The starting design is an 88-residue minibinder modeled against NifW, a nitrogen fixation protein from Alteromonadales.

Target sequence, possibly a single domain: MSGLTIEQQLAEMKSVEELMLFFDISCESDFIKQHGSALIKRFSGNILIKKPIDWFDYRRCLKNAYCRIQRSLLPAGQRSACRGCTSCERR

Starting binder: SPDEITIDDLARALADFRRMVREGSPKAQAMMEALVLDFEDKAAEVGDEAARREIEALLKRIRDDSGLSFEERAELFQRALDILLRVN

In silico complex, binder last:
Amino acid sequence: MSGLTIEQQLAEMKSVEELMLFFDISCESDFIKQHGSALIKRFSGNILIKKPIDWFDYRRCLKNAYCRIQRSLLPAGQRSACRGCTSCERR
Amino acid sequence: SPDEITIDDLARALADFRRMVREGSPKAQAMMEALVLDFEDKAAEVGDEAARREIEALLKRIRDDSGLSFEERAELFQRALDILLRVN
């Protein structure tokens, strides 16, 4: 498609919606509106820690960031490895 | 799950943070913030309530005490890691 590296393609993205689409992660616009900044912060941190090298590695970093935020929205007593949180792991 | 951060991942990330601090890397602040988030997530999985509260108190100091150097924050992260290792 483009001759750009993943890092270069990420640098050219103008929105969180574009980012989620690029990595094929379904996400409601209301989530992005409310949590987009937190999502980018966690994604960036995951990149620093996991040092992804290809599209699949980066997708895992972004998916993890997304799932972590969804889990943090659950009541505190349900944030441990609860069965209802498995939707993030089905892909 | 392959997507979950492990305690070994935290140990390696903390070593990276210490290296960033020694080298004066501009990434040190972002790395510290990423570590706080991942330690918080790991602490939430701890069943031992006293251990979980101790880890959370360490992380609160890391976030809130503006007088701590990055080296001092690394020591607090190490204490949190040691607790995680003991209860797992």

The binder meets the target through its first two helices and its N-terminal loop. On helix 1, Asp9 and Asp16 form salt bridges with target Lys50 and Lys51, and Ala13 rests on target Ile49. On helix 2, Met31 covers target Leu48 and Ile49, Ala34 faces target Gly45, and Leu37 lies along target Arg42. Binder Glu33 pairs with target Lys41, and binder Asp41 with target Arg42 and Arg68.

All structures and outcomes here are computed rather than measured, so each ranking is a prediction of binding drawn from a modeled interface. Each round is compared with the template, the best design up to that point.

In round 1, Ala34Gln ranks far lower. The alanine sits against target Gly45, and the variant cannot be placed reliably. Glycine lets a neighboring helix come very close, which probably leaves no room for a long polar side chain.

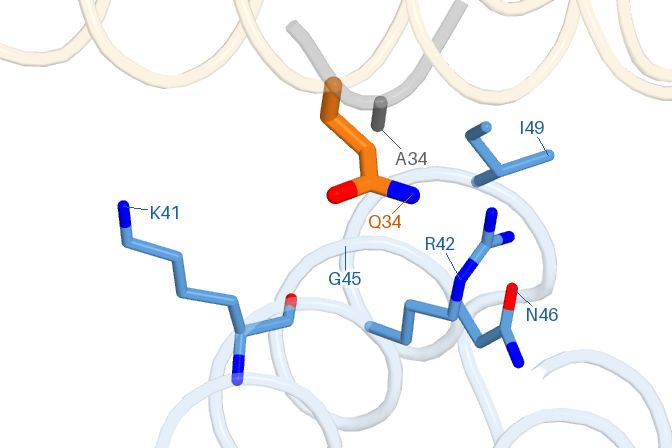
Ala34Gln near target Gly45, Asn46 and Ile49, with the old side chain gray, the new one orange and target residues blue. Throughout, dashed lines are the polar contacts of just the one model drawn; the discussion ignores those that don't recur across predictions.

Round 2, Ala13Val, ranks lower. Valine still touches target Ile49, but the binder shifts and its Asp9 loses the salt bridge to target Lys50. The branched side chain seems to displace helix 1 instead of filling spare space.

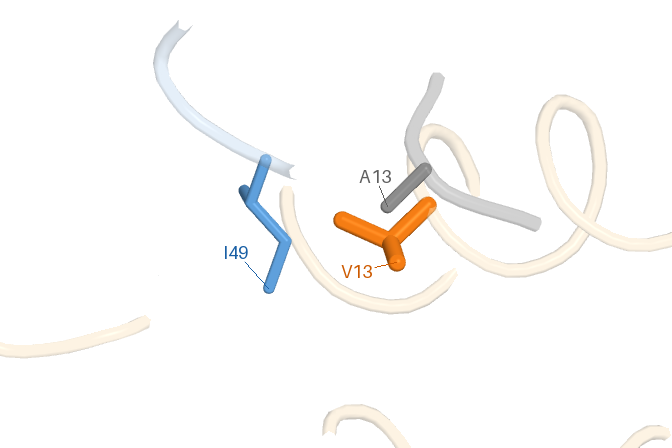
Ala13Val beside target Ile49.

Asp16Asn, in round 3, drops far below the template. Asparagine keeps roughly the shape of aspartate but lacks the charge that paired with target Lys51, and the binding mode becomes uncertain. That charge may matter all the more because the binder's own Arg19 lies near the same lysine.

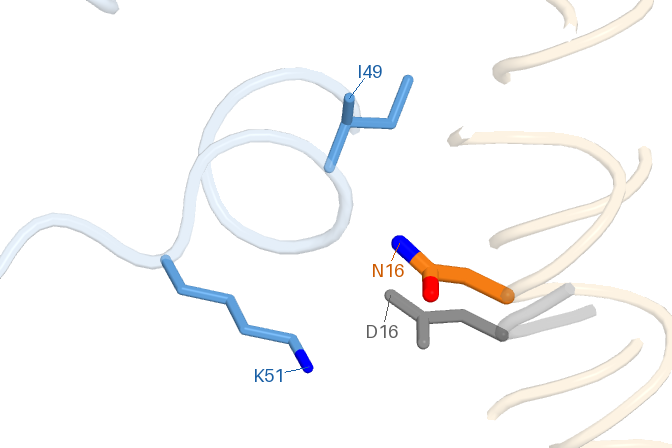
Asp16Asn with target Ile49 and Lys51.

Round 4 tests Ala34Asn, which ranks far lower. As with glutamine, no dependable pose emerges. Even this shorter amide appears too large or too polar for the close approach to target Gly45.

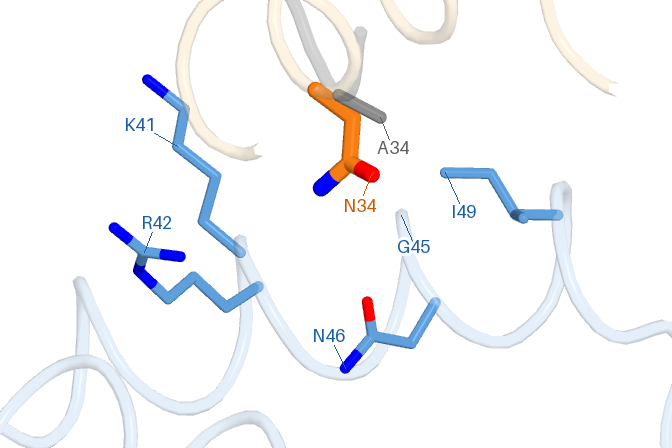
Ala34Asn facing target Gly45, Asn46 and Ile49.

With Asp41Tyr in round 5, the design ranks far lower. The aspartate bridges target Arg42 and Arg68, whereas the tyrosine variant has no well-defined placement. A bulky neutral ring is probably a poor replacement for a compact negative charge between arginines.

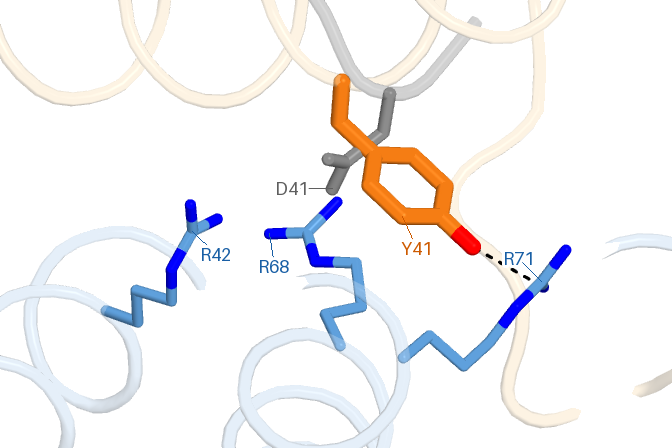
Asp41Tyr among target Arg42, Arg68 and Arg71.

Round 6 introduces Glu4Trp, which ranks higher and becomes the template. In the N-terminal loop, the glutamate only grazes target Lys50, Arg68 and Arg71. Tryptophan settles against target Asn46, Lys50, Arg60, Cys61 and Asn64 and hydrogen-bonds to Lys50 through the backbone. Binder Asp3 gives up its backbone hydrogen bond to target Asn64, but burying a ring against cysteine and the carbon-rich stems of lysine and arginine apparently outweighs that loss.

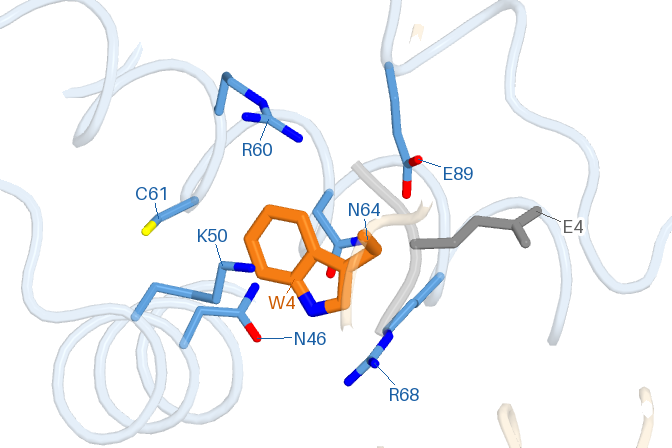
Glu4Trp with target Asn46, Lys50, Arg60, Cys61 and Asn64.

In round 7, Leu35Lys ranks far lower. This helix 2 leucine only brushes target Ile49, so its contacts do not explain why the variant fails to settle on the target. Lysine may disturb the binder's own packing or be repelled by the basic target surface.

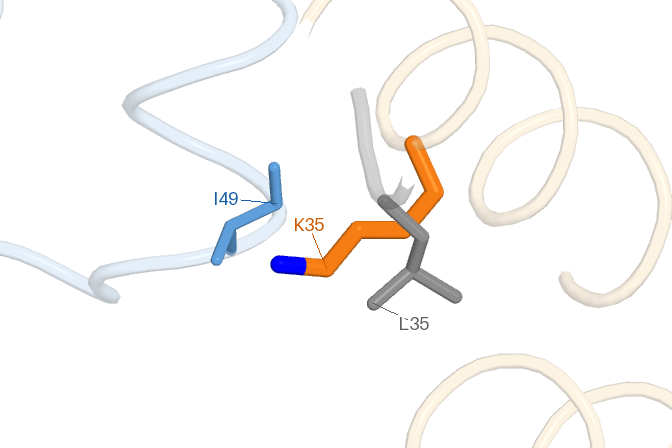
Leu35Lys near target Ile49.

Ala44Glu leaves the ranking essentially unchanged in round 8 and is not retained. At this point on helix 2, alanine has a marginal contact with target Arg83, and glutamate has an equally marginal one with target Arg79. The added charge forms no salt bridge.

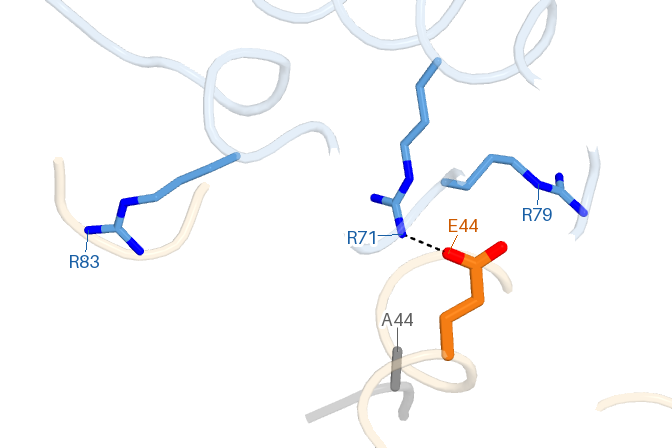
Ala44Glu with target Arg71, Arg79 and Arg83.

Round 9, Met32Ala, ranks level with the template, which stays in place. Neither side chain makes lasting contact with the target, consistent with a helix 2 position outside the interface.

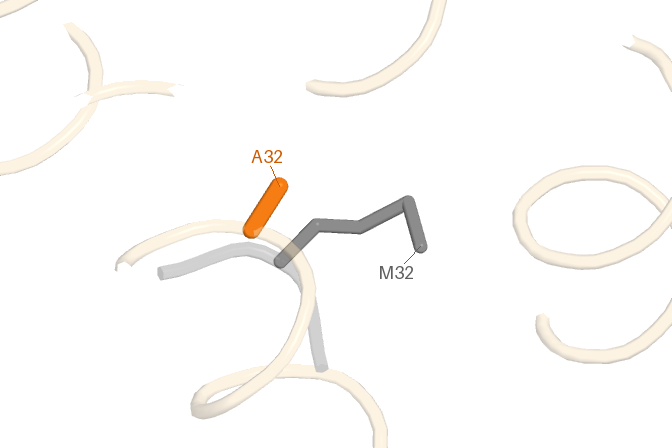
Met32Ala, with no target residue close enough to be drawn.

Round 10 combines Arg12Lys and Ala34Val, and the pair ranks lower. On helix 1, lysine loses the arginine's hydrogen bond to the backbone of target Ile49, along with its unfavorable proximity to target Lys51. Valine keeps the contacts with target Gly45 and Ile49 that alanine makes in this template. The pose shifts, bringing binder Ile5 onto target Ile49 and Lys50 and taking binder Met31 off Ile49. Either the lost hydrogen bond or crowding at position 34 could be responsible.

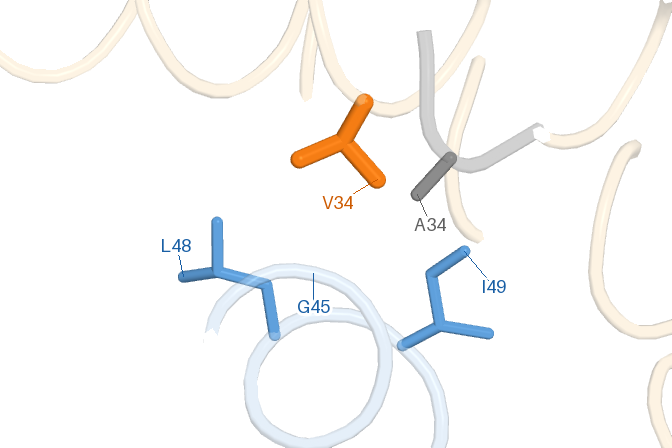
Ala34Val against target Gly45, Leu48 and Ile49.

In round 11, Trp4Phe ranks higher and is carried forward. Phenylalanine keeps the same target partners and the backbone hydrogen bond to Lys50. Binder Ile5 now leans on target Ile49 and Lys50, and binder Asp9 lies against Lys50, while binder Met31 and Ala34 lose contact with Ile49. The smaller ring may let the loop and the start of helix 1 seat more closely.

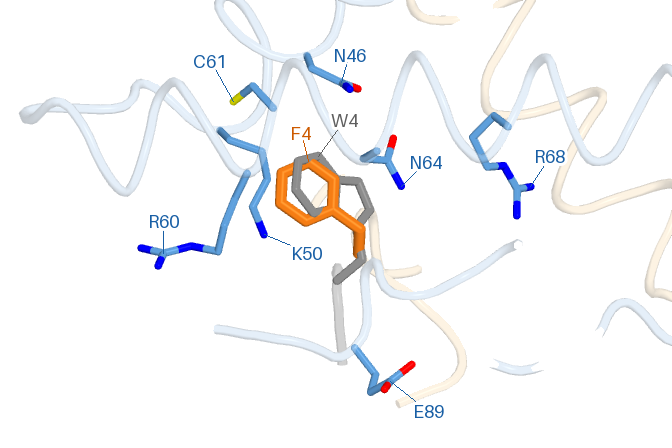
Trp4Phe with target Asn46, Lys50, Arg60, Cys61 and Asn64.

Ala13Leu and Met31Asn, made together in round 12, rank far lower. The original residues rest on target Ile49 and Leu48, respectively, and the variant yields no trustworthy pose. Leucine may crowd a tight contact, and asparagine puts a polar group on a hydrophobic patch, but their effects cannot be separated.

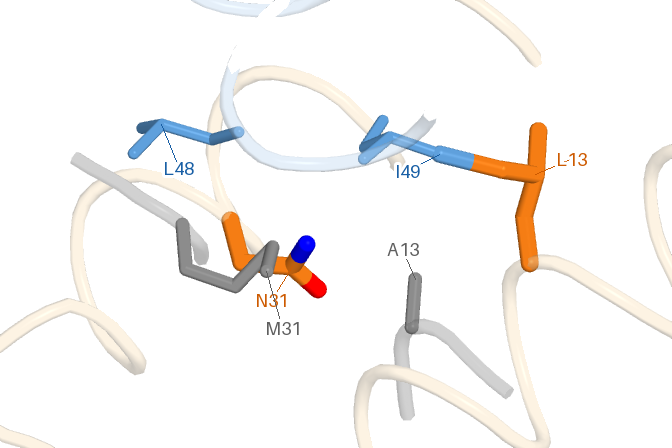
Met31Asn and Ala13Leu beside target Leu48 and Ile49.

Round 13 pairs Ala13Ile with Lys27Ser and falls far below the template. Isoleucine still contacts target Ile49, and serine on helix 2, like the lysine before it, hardly reaches target Leu48. The binder shifts, and its Met31 regains Ile49, but Phe4 loses target Asn46, Arg60 and the backbone hydrogen bond to Lys50. The shift seen with valine in round 2 makes bulk at position 13 the likelier cause, although a contribution from Lys27Ser is not excluded.

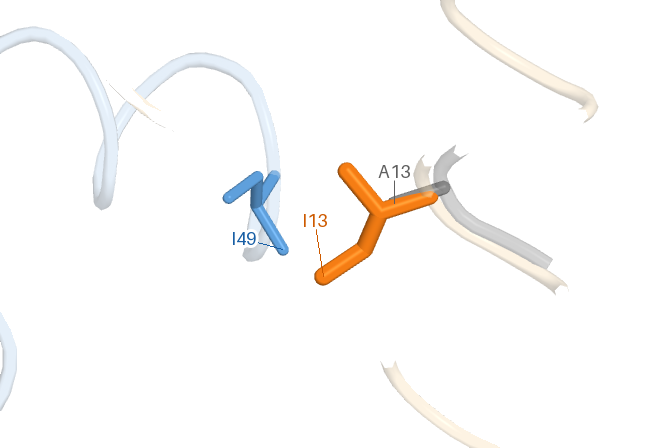
Ala13Ile beside target Ile49, with the old binder laid onto the new pose.

Round 14 repeats Met32Ala on the Phe4 template, and the ranking again holds steady. Both methionine and alanine remain clear of the target, and the substitution is not kept.

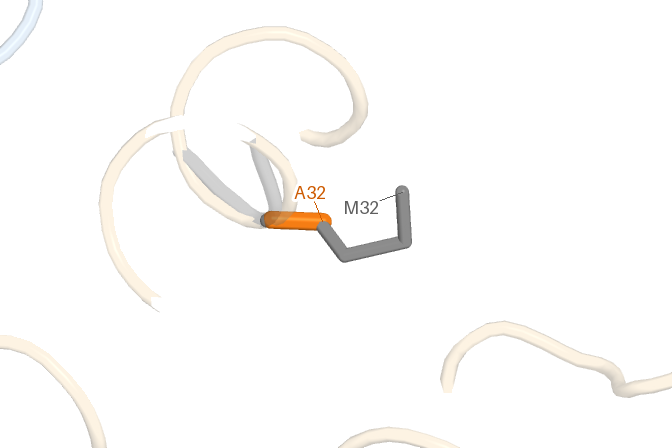
Met32Ala, with no target residue within drawing range.

In round 15, Asp38Asn with Ala44Glu ranks higher, and both enter the template. On helix 2, Asn38 keeps the aspartate's faint contacts with target Asn46 and Ile49, while Glu44 forms a salt bridge with target Arg79 where alanine had no stable partner. The bridge is the visible gain, but Ala44Glu alone was neutral on an earlier template. Removing a charge beside the hydrophobic Ile49 may also help, so neither substitution can take sole credit.

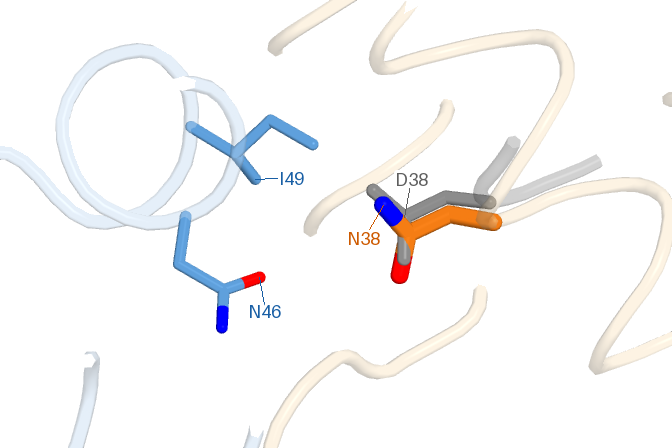
Asp38Asn near target Asn46 and Ile49.

Glu44Asp, in round 16, ranks about the same and is not adopted. The shorter acid loses the salt bridge to target Arg79 and finds no other steady partner. This suggests that the bridge contributes little by itself.

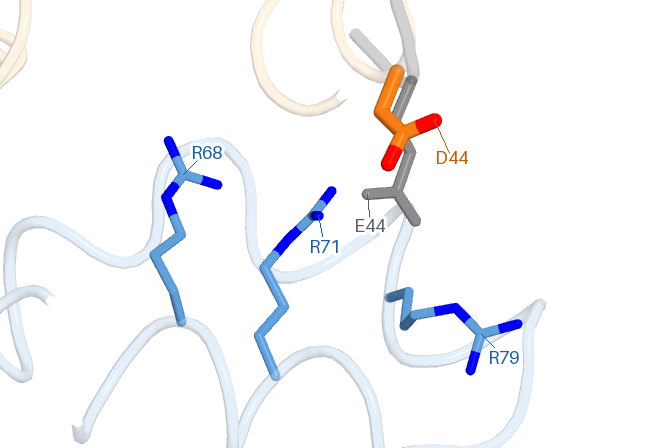
Glu44Asp with target Arg68, Arg71 and Arg79.

The best design overall is the round 15 template, which differs from the start by Glu4Phe, Asp38Asn and Ala44Glu. It ranks far higher than the starting design, and its interface is predicted with confidence.

Final binder: SPDFITIDDLARALADFRRMVREGSPKAQAMMEALVLNFEDKAEEVGDEAARREIEALLKRIRDDSGLSFEERAELFQRALDILLRVN

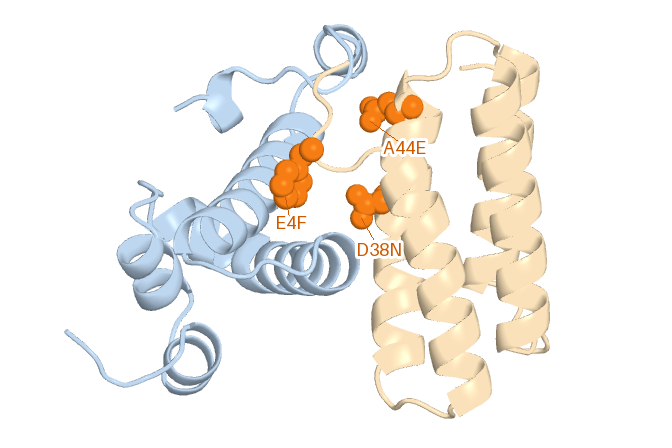
The final complex, with the target pale blue, the binder pale orange and the side chains that differ from the start shown as orange spheres.

Against this target, the predictions favor an aromatic anchor, small residues where the helices meet, and acids opposite the basic side chains. Binder position 4 does best with a ring against target Asn46, Lys50, Arg60, Cys61 and Asn64, with phenylalanine ahead of tryptophan. Alanine is preferred at binder positions 13 and 34, facing target Ile49 and Gly45, since every design with a larger residue at either ranks lower. Binder Ile5, Met31 and Leu37 supply further nonpolar contact, though none is tested alone.

Among the binder's acids, Asp16 opposite target Lys51 and Asp41 between target Arg42 and Arg68 appear important. Binder Asp9, Glu33 and Glu45 add salt bridges to target Lys50, Lys41 and Arg68, respectively. Binder Asn38 and Glu44 are favored as a pair, although position 44 accepts aspartate and position 32 tolerates alanine. The changes that the models argue against are added bulk at binder positions 13 and 34, loss of the acid at 16 or 41, and lysine in place of Leu35.